Scientist: The target is the SH3 domain-containing protein of the histone acetyltransferase Rv0428c-like type from Actinomycetes, possibly just one domain of it. Its site combines strands with neighboring loops, and the binder is an antibody Fv, numbered sequentially along each chain.

The target sequence is: MNPGLGARLNITITPSDVGKRVTTRRRVPEGFRDAVGRLEFWRDGVLGVRKRDGTLVEIPQETLAAAKVVPG

The starting Fv is: VH: EVQLVQSGAEVKKPGSSVKVSCKASGGTFSTSDISWVRQAPGQGLEWMGVIILIFDATNYAQKFQGRVTITADESTSTAYMELSSLRSEDTAVYYCARSEQSVSGRTSWGQGTLVTVSS VL: NFMLTQPHSVSESPGKTVTISCTRSSGNIANFSVQWYQQRPGSAPTTVIYEYKKRLSGVPDRFSGSIDSSSNSASLTISGLKTEDEADYYCQSIDLYTYLYVFGGGTKLTVL

A model of the two together, with the target as the first chain:
């Protein structure tokens, strides 16, 4: 990473943040995919993020590029 | 549907700074990745840096590190690029380019801003 | 970390087919998306192809994208060439780990 003057991209969530609202960005062959919602679980190397529309996005931990807790 | 409107052309003296704005309409600004790309007369496209709004993070091309600052104001849906210590070789058209995070390759371009650096 | 190499220029007659190559210097082309932009003289670039093969809405279907893993390259193919296709064409990719954007050097397409 060649960081500029702004914040660096980091994964700042841990399994202790289950139950909190998070924003996540993961790598896929097409580029990036984001998921924003409640972190329902983080186990066996997989995160479960429940979006507002009820969709569950399962994210392999090794694909995460960035993630943080967000308000609300 | 997503539109990017940039500030007008500028003429600057060597050693000064320029700050170009890029106002977005349509789509969701806060989830955008906004790059700045310049093109000197007769030359190709040269990437300068990106701001990744949802993570409040920036990354700059090494050539511009220390001279470029990319910022954004979410309340006005506007990104900014400031380039300092201008030289004649900084004369170029400066473009902002926006991509949605959910489809990272789908890019919309601003109209470009000519910055002329002359003594 | 990597470069994208394009031919400096290509030319072909109206009605024919041209292919513009974009060769990645390291890393597998199939693992990092490639975009194609068209830039007419005096105009801003516009997106033609994203994510290797997807056309942006409004782009004619005579524009297509492809990849070839054996040559580690992506290609933009334009069939039924029209004089209005004369433009500069750029490929672009992103390093998903460093967030560095890489543009090819551009290809000037001359129609006849």
């Amino acid at each position: 990473m060649n960081p500029g003057l702004g914040a660096r991209l980091n994964i700042t969530i841990t399994p202790s943040d289950v139950g909190k609202r998070v924003t996540t960005r993961r790598r896929v062959p097409e580029g990036f995919r984001d998921a924003v919602g409640r972190l329902e679980f983080w186990r066996d190397g997989v995160l479960g993020v429940r979006k507002r529309d009820g969709t569950l996005v399962e994210i392999p931990q090794e694909t995460l590029a960035a993630a943080k807790v967000v308000p609300g | 549907e997503v539109q990017l409107v940039q500030s007008g052309a500028e003429v600057k003296k060597p050693g000064s700074s320029v700050k170009v704005s890029c106002k977005a309409s349509g789509g969701t600004f806060s989830t955008s990745d906004i790059s700045w790309v310049r093109q000197a007369p007769g030359q190709g496209l040269e990437w300068m840096g990106v701001i990744i709004l949802i993570f409040d993070a920036t990354n700059y091309a090494q050539k511009f590190q220390g001279r470029v600052t990319i910022t954004a104001d979410e309340s006005t849906s506007t990104a900014y690029m400031e380039l300092s210590s201008l030289r004649s070789e900084d004369t170029a058209v400066y473009y902002c380019a926006r991509s949605e995070q959910s489809v990272s390759g789908r890019t919309s371009w601003g109209q470009g801003t000519l910055v002329t650096v002359s003594s | 970390n990597f470069m994208l190499t394009q031919p400096h220029s290509v030319s072909e007659s109206p009605g024919k087919t041209v292919t513009i190559s974009c060769t990645r210097s390291s890393g597998n082309i199939a693992n990092f998306s490639v975009q194609w932009y068209q830039q007419r003289p005096g105009s801003a670039p516009t997106t033609v192809i994203y994510e290797y093969k997807k056309r942006l809405s409004g782009v004619p279907d005579r524009f297509s994208g492809s990849i070839d893993s054996s040559s580690n390259s992506a290609s933009l193919t334009i069939s039924g060439l029209k004089t209005e296709d004369e433009a500069d064409y750029y490929c672009q990719s992103i390093d998903l780990y460093t967030y560095l954007y890489v543009f090819g050097g551009g290809t000037k397409l001359t129609v006849l």

Colleague: All the structures and outcomes here are computed, with no experimental confirmation.

Scientist: What happens with heavy-chain Ser104Gly in CDR-H3, plus light-chain Asn31Gln and Ser33Glu in CDR-L1?

Colleague: The predicted effect is negative. In the parent sequence, Ser104 and Ser33 hydrogen-bond to the backbones of target Phe32 and Glu30 respectively, while Asn31 grazes target Pro29. The variant cannot be placed reliably, so a lost serine bond or repulsion from Glu30 is only a possible explanation.

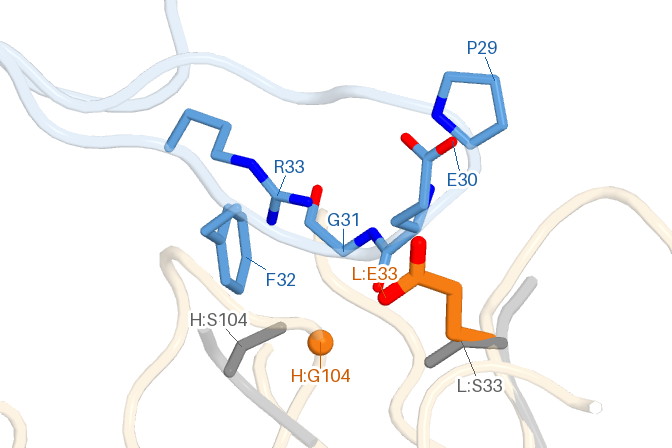
Light-chain Ser33Glu and heavy-chain Ser104Gly are overlaid on the parent pose near target Glu30 and Phe32, with old side chains gray, new ones orange and target residues blue. Throughout, dashed lines are the polar contacts of just the one model drawn; some don't hold up in repeat predictions, and the text doesn't count them.

Scientist: And heavy-chain Phe55Trp and Thr58His in CDR-H2, with light-chain Thr98Trp in CDR-L3?

Colleague: The modelled interface deteriorates sharply. Phe55 ordinarily nestles against target Leu9, Thr23, Arg25 and Ala66 through Lys68, while both threonines make little or no contact. Tryptophan may be too bulky there, but the new geometry is uncertain and no edit is isolated.

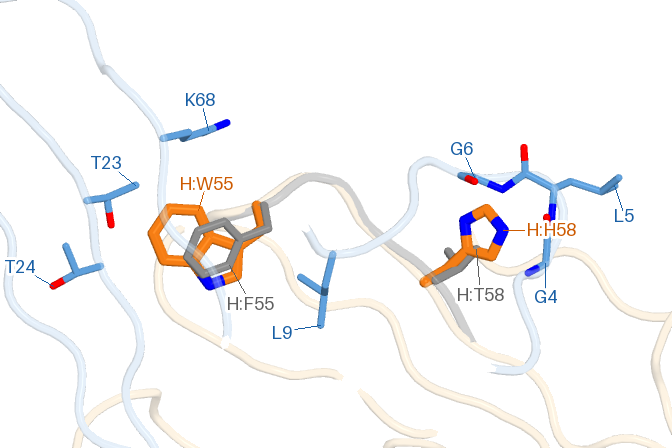
Heavy-chain Phe55Trp and Thr58His are overlaid on the parent pose near target Leu9, Thr23 and Lys68.

Scientist: What about light-chain Ser33Gly alone?

Colleague: It is computed to be favorable and enters the parent sequence. The serine's bond to target Glu30 disappears, but light-chain Phe32 and Tyr52 gain hydrogen bonds to the backbone of target Pro29, and Tyr52 settles against Glu30. Removing the side chain probably lets this target loop fit closer.

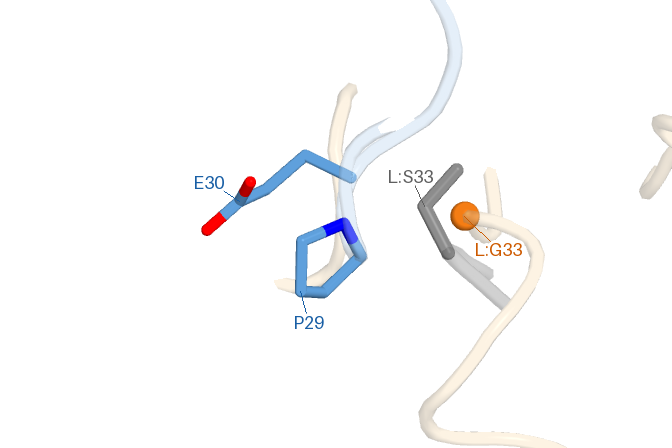
Light-chain Ser33Gly is shown beside target Pro29 and Glu30.

Scientist: How do heavy-chain Ile54Val in CDR-H2 and Gln101Ser and Ser102Asp in CDR-H3 fare?

Colleague: The modelled interface improves, and all three carry forward. Val54 preserves the contact with target Thr23 and the backbone hydrogen bond to Lys68. Ser101 trades packing against target Arg25 and Asp34 for a hydrogen bond to Asp34, while Asp102 stays peripheral. The credit cannot be divided among them.

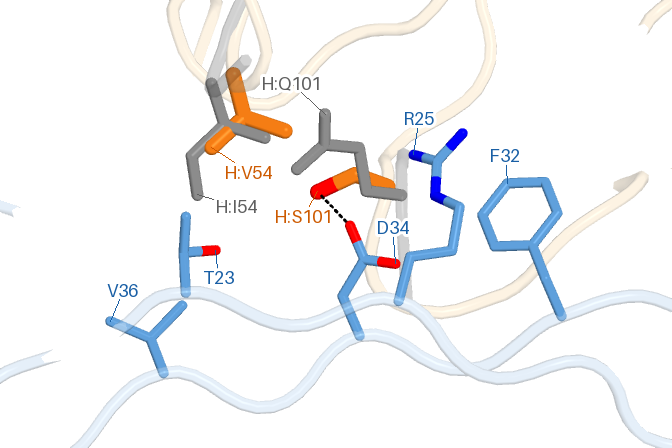
Heavy-chain Gln101Ser and Ile54Val appear with target Thr23, Arg25 and Asp34.

Scientist: What of heavy-chain Ser101Gln with light-chain Asn31Ser and Gly33Ser?

Colleague: The predicted effect is strongly negative. Gln101 still bonds to target Asp34, Ser31 remains marginal, and Ser33 bonds to target Pro29 and Glu30. However, light-chain Phe32 loses its backbone bond to Pro29, and heavy-chain Ser104 no longer rests against target Phe32. The edits may disturb their neighbors' fit.

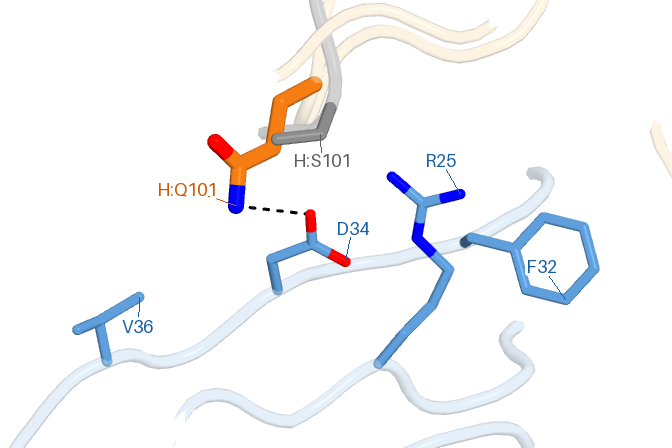
Heavy-chain Ser101Gln is drawn with target Arg25, Phe32 and Asp34.

Scientist: And light-chain Asn31Phe?

Colleague: The predicted effect is neutral, so the parent sequence stays. The ring lies against target Pro29, which asparagine only brushes, but light-chain Tyr52 loses its bond there and light-chain Leu96 loses its packing against target Phe32. Gains and losses may cancel.

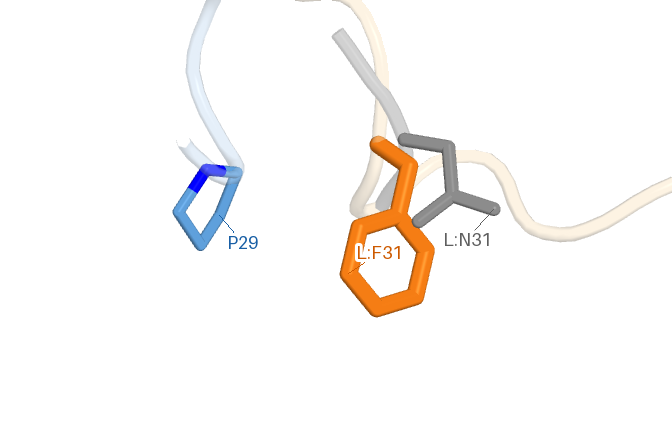
Light-chain Asn31Phe is shown beside target Pro29.

Scientist: What about heavy-chain Phe55Ser with light-chain Phe32Tyr in CDR-L1 and Glu51Asp in CDR-L2?

Colleague: That is computed to be highly unfavorable, with no dependable placement. Serine removes the ring that covers the target's strands, and the shorter aspartate might not preserve Glu51's salt bridge to target Arg33. Tyrosine also alters a residue touching target Arg27 and Pro29. Any of these could contribute.

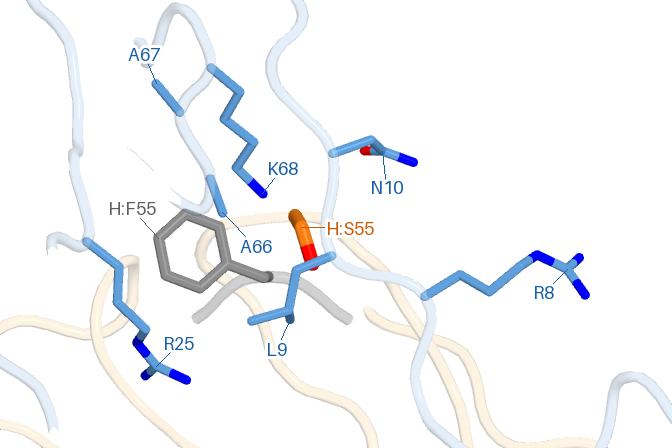
Heavy-chain Phe55Ser appears with target Leu9, Arg25 and Ala66 through Lys68.

Scientist: What does light-chain Ala30Gly in CDR-L1 do?

Colleague: The predicted effect is positive, and the edit joins the parent sequence. Either residue merely skims target Pro29, and heavy-chain Tyr60 loses its packing against target Gly4, so the contacts don't explain the gain. Glycine may ease the loop's conformation.

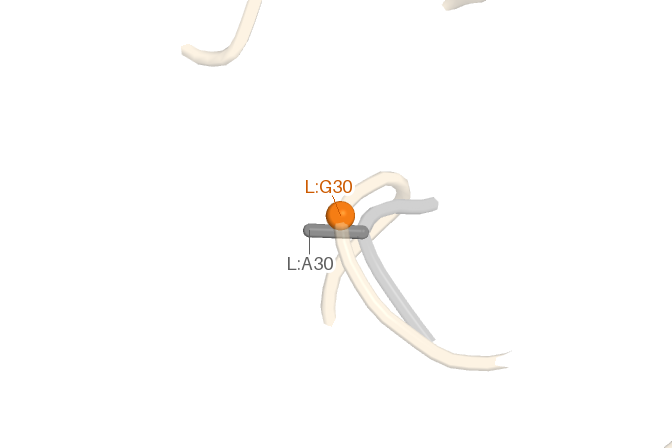
Light-chain Ala30Gly is shown with no target residue close enough to draw.

Scientist: And light-chain Tyr97Asp in CDR-L3?

Colleague: The modelled interface deteriorates. Packing against target Arg27 gives way to a salt bridge, and heavy-chain Val54 loses its bond to target Lys68. An aromatic ring may suit this arginine better than a carboxylate, which must shed water to pair.

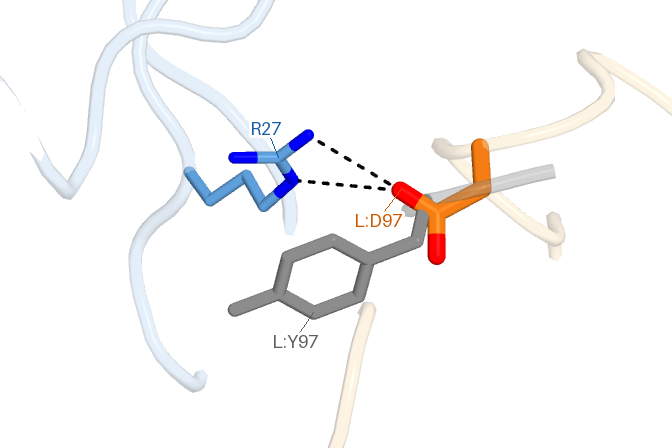
Light-chain Tyr97Asp is drawn beside target Arg27.

Scientist: How does light-chain Phe32Ile fare?

Colleague: It is computed to be unfavorable. Isoleucine gains packing against target Gly31 and Phe32 but loses the backbone bond to target Pro29. Its branched side chain may shift the loop.

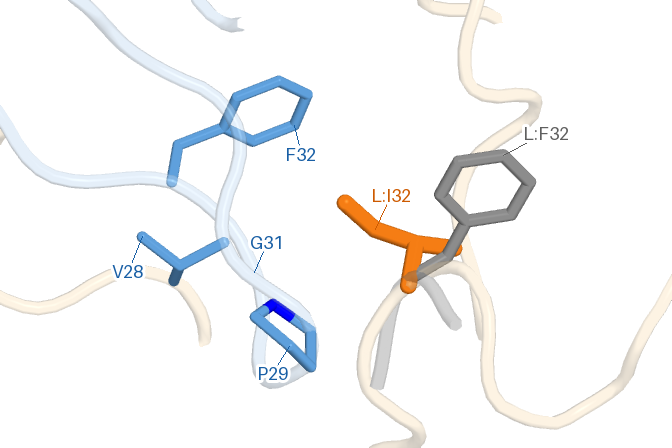
Light-chain Phe32Ile appears with target Pro29, Gly31 and Phe32.

Scientist: What about light-chain Gly30Ala, Phe32Leu and Gly33Ser together?

Colleague: The predicted effect is negative. Ser33 bonds to the backbone of target Glu30, and light-chain Lys54 gains a salt bridge to that residue. Yet Ala30 stays marginal, Leu32 holds no consistent contact, and the bonds from light-chain positions 32 and 52 to target Pro29 vanish. Those losses seem to outweigh the gains.

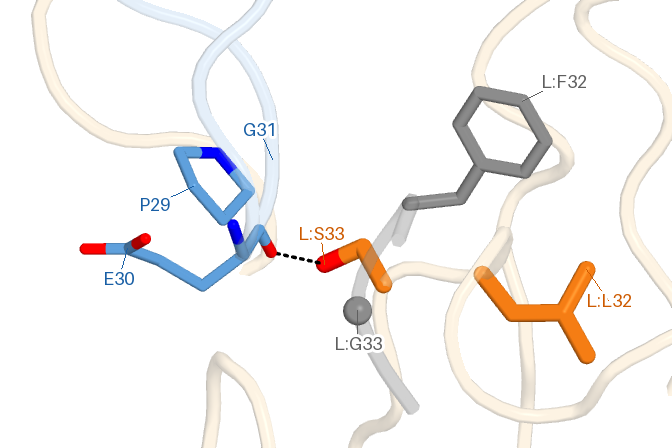
Light-chain Gly33Ser and Phe32Leu are shown with target Pro29, Glu30 and Gly31.

Scientist: And heavy-chain Ser101Thr and Ser104Lys with light-chain Asn31Ile?

Colleague: The modelled interface deteriorates greatly. Ser104 fits against target Gly31 and Phe32 and bonds to the latter's backbone. Lysine instead pairs with target Asp34 but approaches the positive charge of target Arg25. Thr101 leans on Asp34, and Ile31 has no lasting contact. Lysine is a plausible cause, though it isn't isolated.

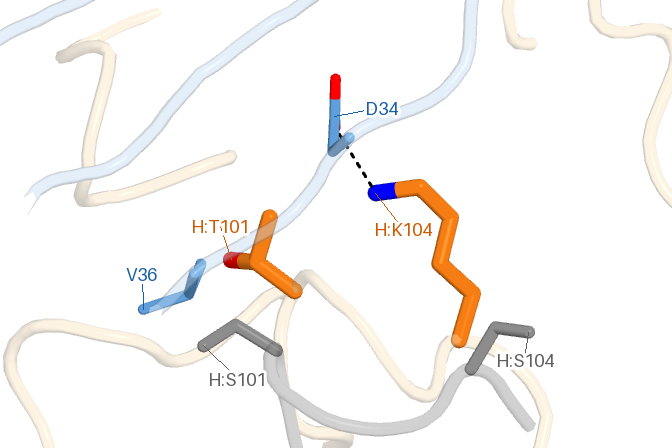
Heavy-chain Ser104Lys and Ser101Thr appear near target Asp34 and Val36, with the parent overlaid on the variant's pose.

Scientist: What does light-chain Tyr52Trp in CDR-L2 do?

Colleague: The edit is computed to be unfavorable. Tryptophan covers target Pro29 and Glu30 but gives up tyrosine's hydrogen bond to the Pro29 backbone. Although light-chain Gly33 gains a backbone bond to Glu30, the hydroxyl appears more useful than a larger ring.

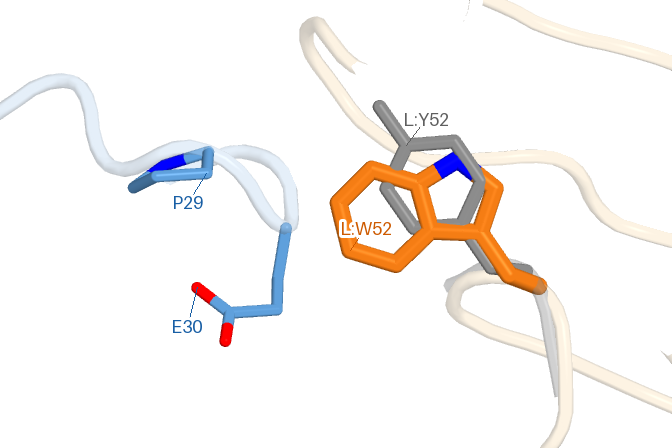
Light-chain Tyr52Trp is drawn with target Pro29 and Glu30.

Scientist: And light-chain Phe32Asn?

Colleague: The predicted effect is negative. The backbone bond to target Pro29 survives, so the contacts offer no explanation. Taken with the isoleucine variant, this suggests the phenyl ring itself matters, perhaps by shaping CDR-L1.

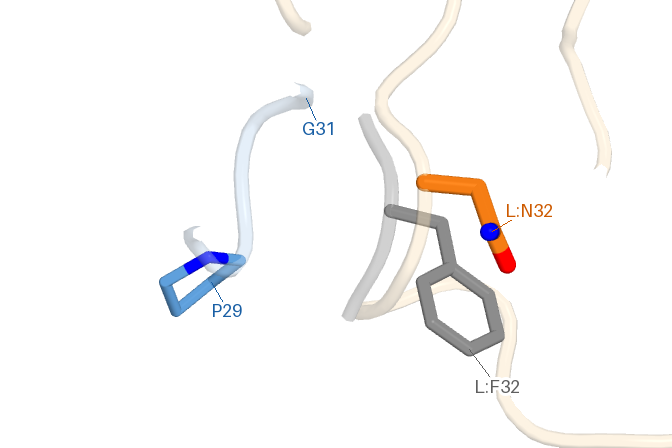
Light-chain Phe32Asn is shown near target Pro29 and Gly31.

Scientist: How about light-chain Leu96Asn in CDR-L3?

Colleague: The modelled interface deteriorates. Leucine sits against target Arg27, Gly31 and Phe32 and makes a backbone hydrogen bond to Arg27, whereas asparagine scarcely reaches that arginine. Despite contacts gained elsewhere, this patch seems to prefer a hydrophobic side chain.

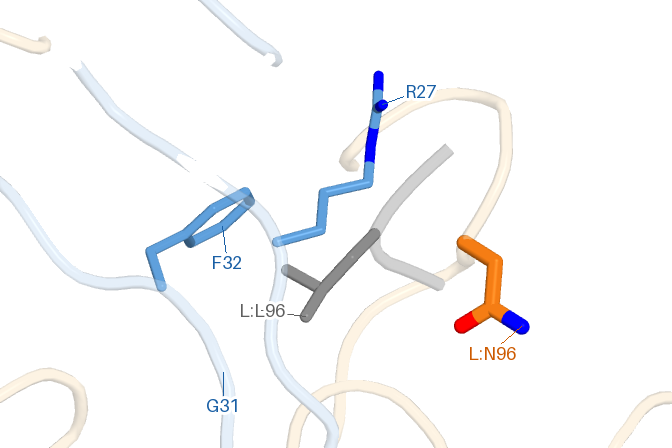
Light-chain Leu96Asn appears with target Arg27, Gly31 and Phe32.

Scientist: What happens with heavy-chain Thr58Ile?

Colleague: The modelled interface rates about the same, and threonine stays. A glancing contact becomes a backbone-to-backbone hydrogen bond with target Ala7, which apparently adds little at this edge.

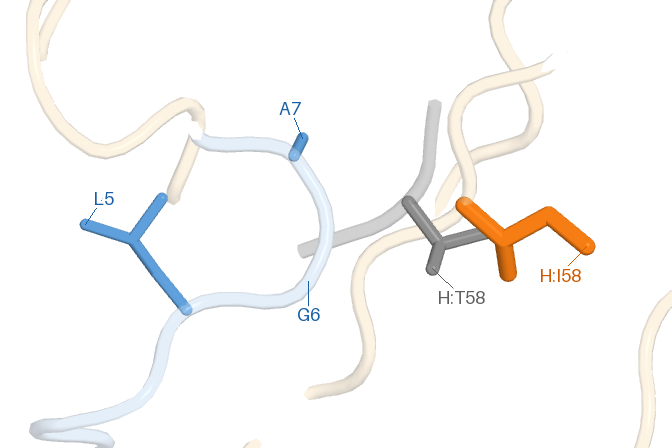
Heavy-chain Thr58Ile is drawn with target Leu5, Gly6 and Ala7.

Scientist: Which design comes out best overall?

Colleague: The one carrying heavy-chain Ile54Val, Gln101Ser and Ser102Asp with light-chain Ala30Gly and Ser33Gly. Its modelled interface improves greatly on the start, though confidence in that interface is moderate.

Its sequence is: VH: EVQLVQSGAEVKKPGSSVKVSCKASGGTFSTSDISWVRQAPGQGLEWMGVIILVFDATNYAQKFQGRVTITADESTSTAYMELSSLRSEDTAVYYCARSESDVSGRTSWGQGTLVTVSS VL: NFMLTQPHSVSESPGKTVTISCTRSSGNIGNFGVQWYQQRPGSAPTTVIYEYKKRLSGVPDRFSGSIDSSSNSASLTISGLKTEDEADYYCQSIDLYTYLYVFGGGTKLTVL

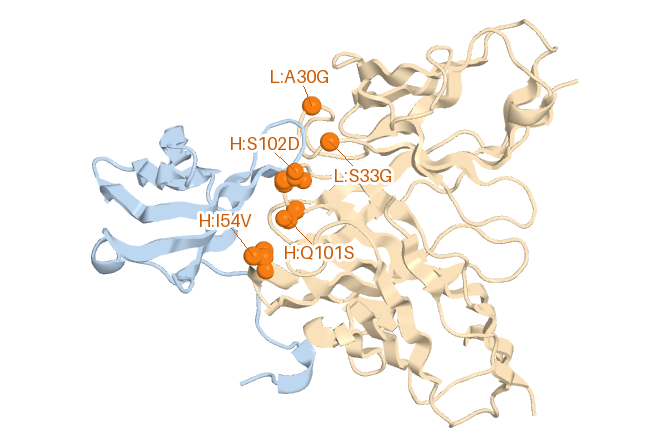
The whole complex shows the target in pale blue and the binder in pale orange, with side chains that differ from the start as orange spheres.

Scientist: So what does this target want from a binder?

Colleague: On the heavy chain, the predictions favor Phe55 spread across the target's strands and Leu9, with aliphatic Val54 alongside, and small polar residues at 101 and 104 near target Asp34 and Phe32. Those preferences come from combined edits. Acidic heavy-chain Asp33 and light-chain Glu51 pair with target Arg25 and Arg33 respectively, though neither is varied alone.

On the light chain, single edits give clearer support. The predictions favor glycines at 30 and 33, phenylalanine at 32 and Tyr52's hydroxyl around the target's Pro29 loop, with hydrophobic Leu96 and aromatic Tyr97 against target Arg27. They argue against crowding that loop, making Leu96 polar, or giving up close packing to gain a salt bridge.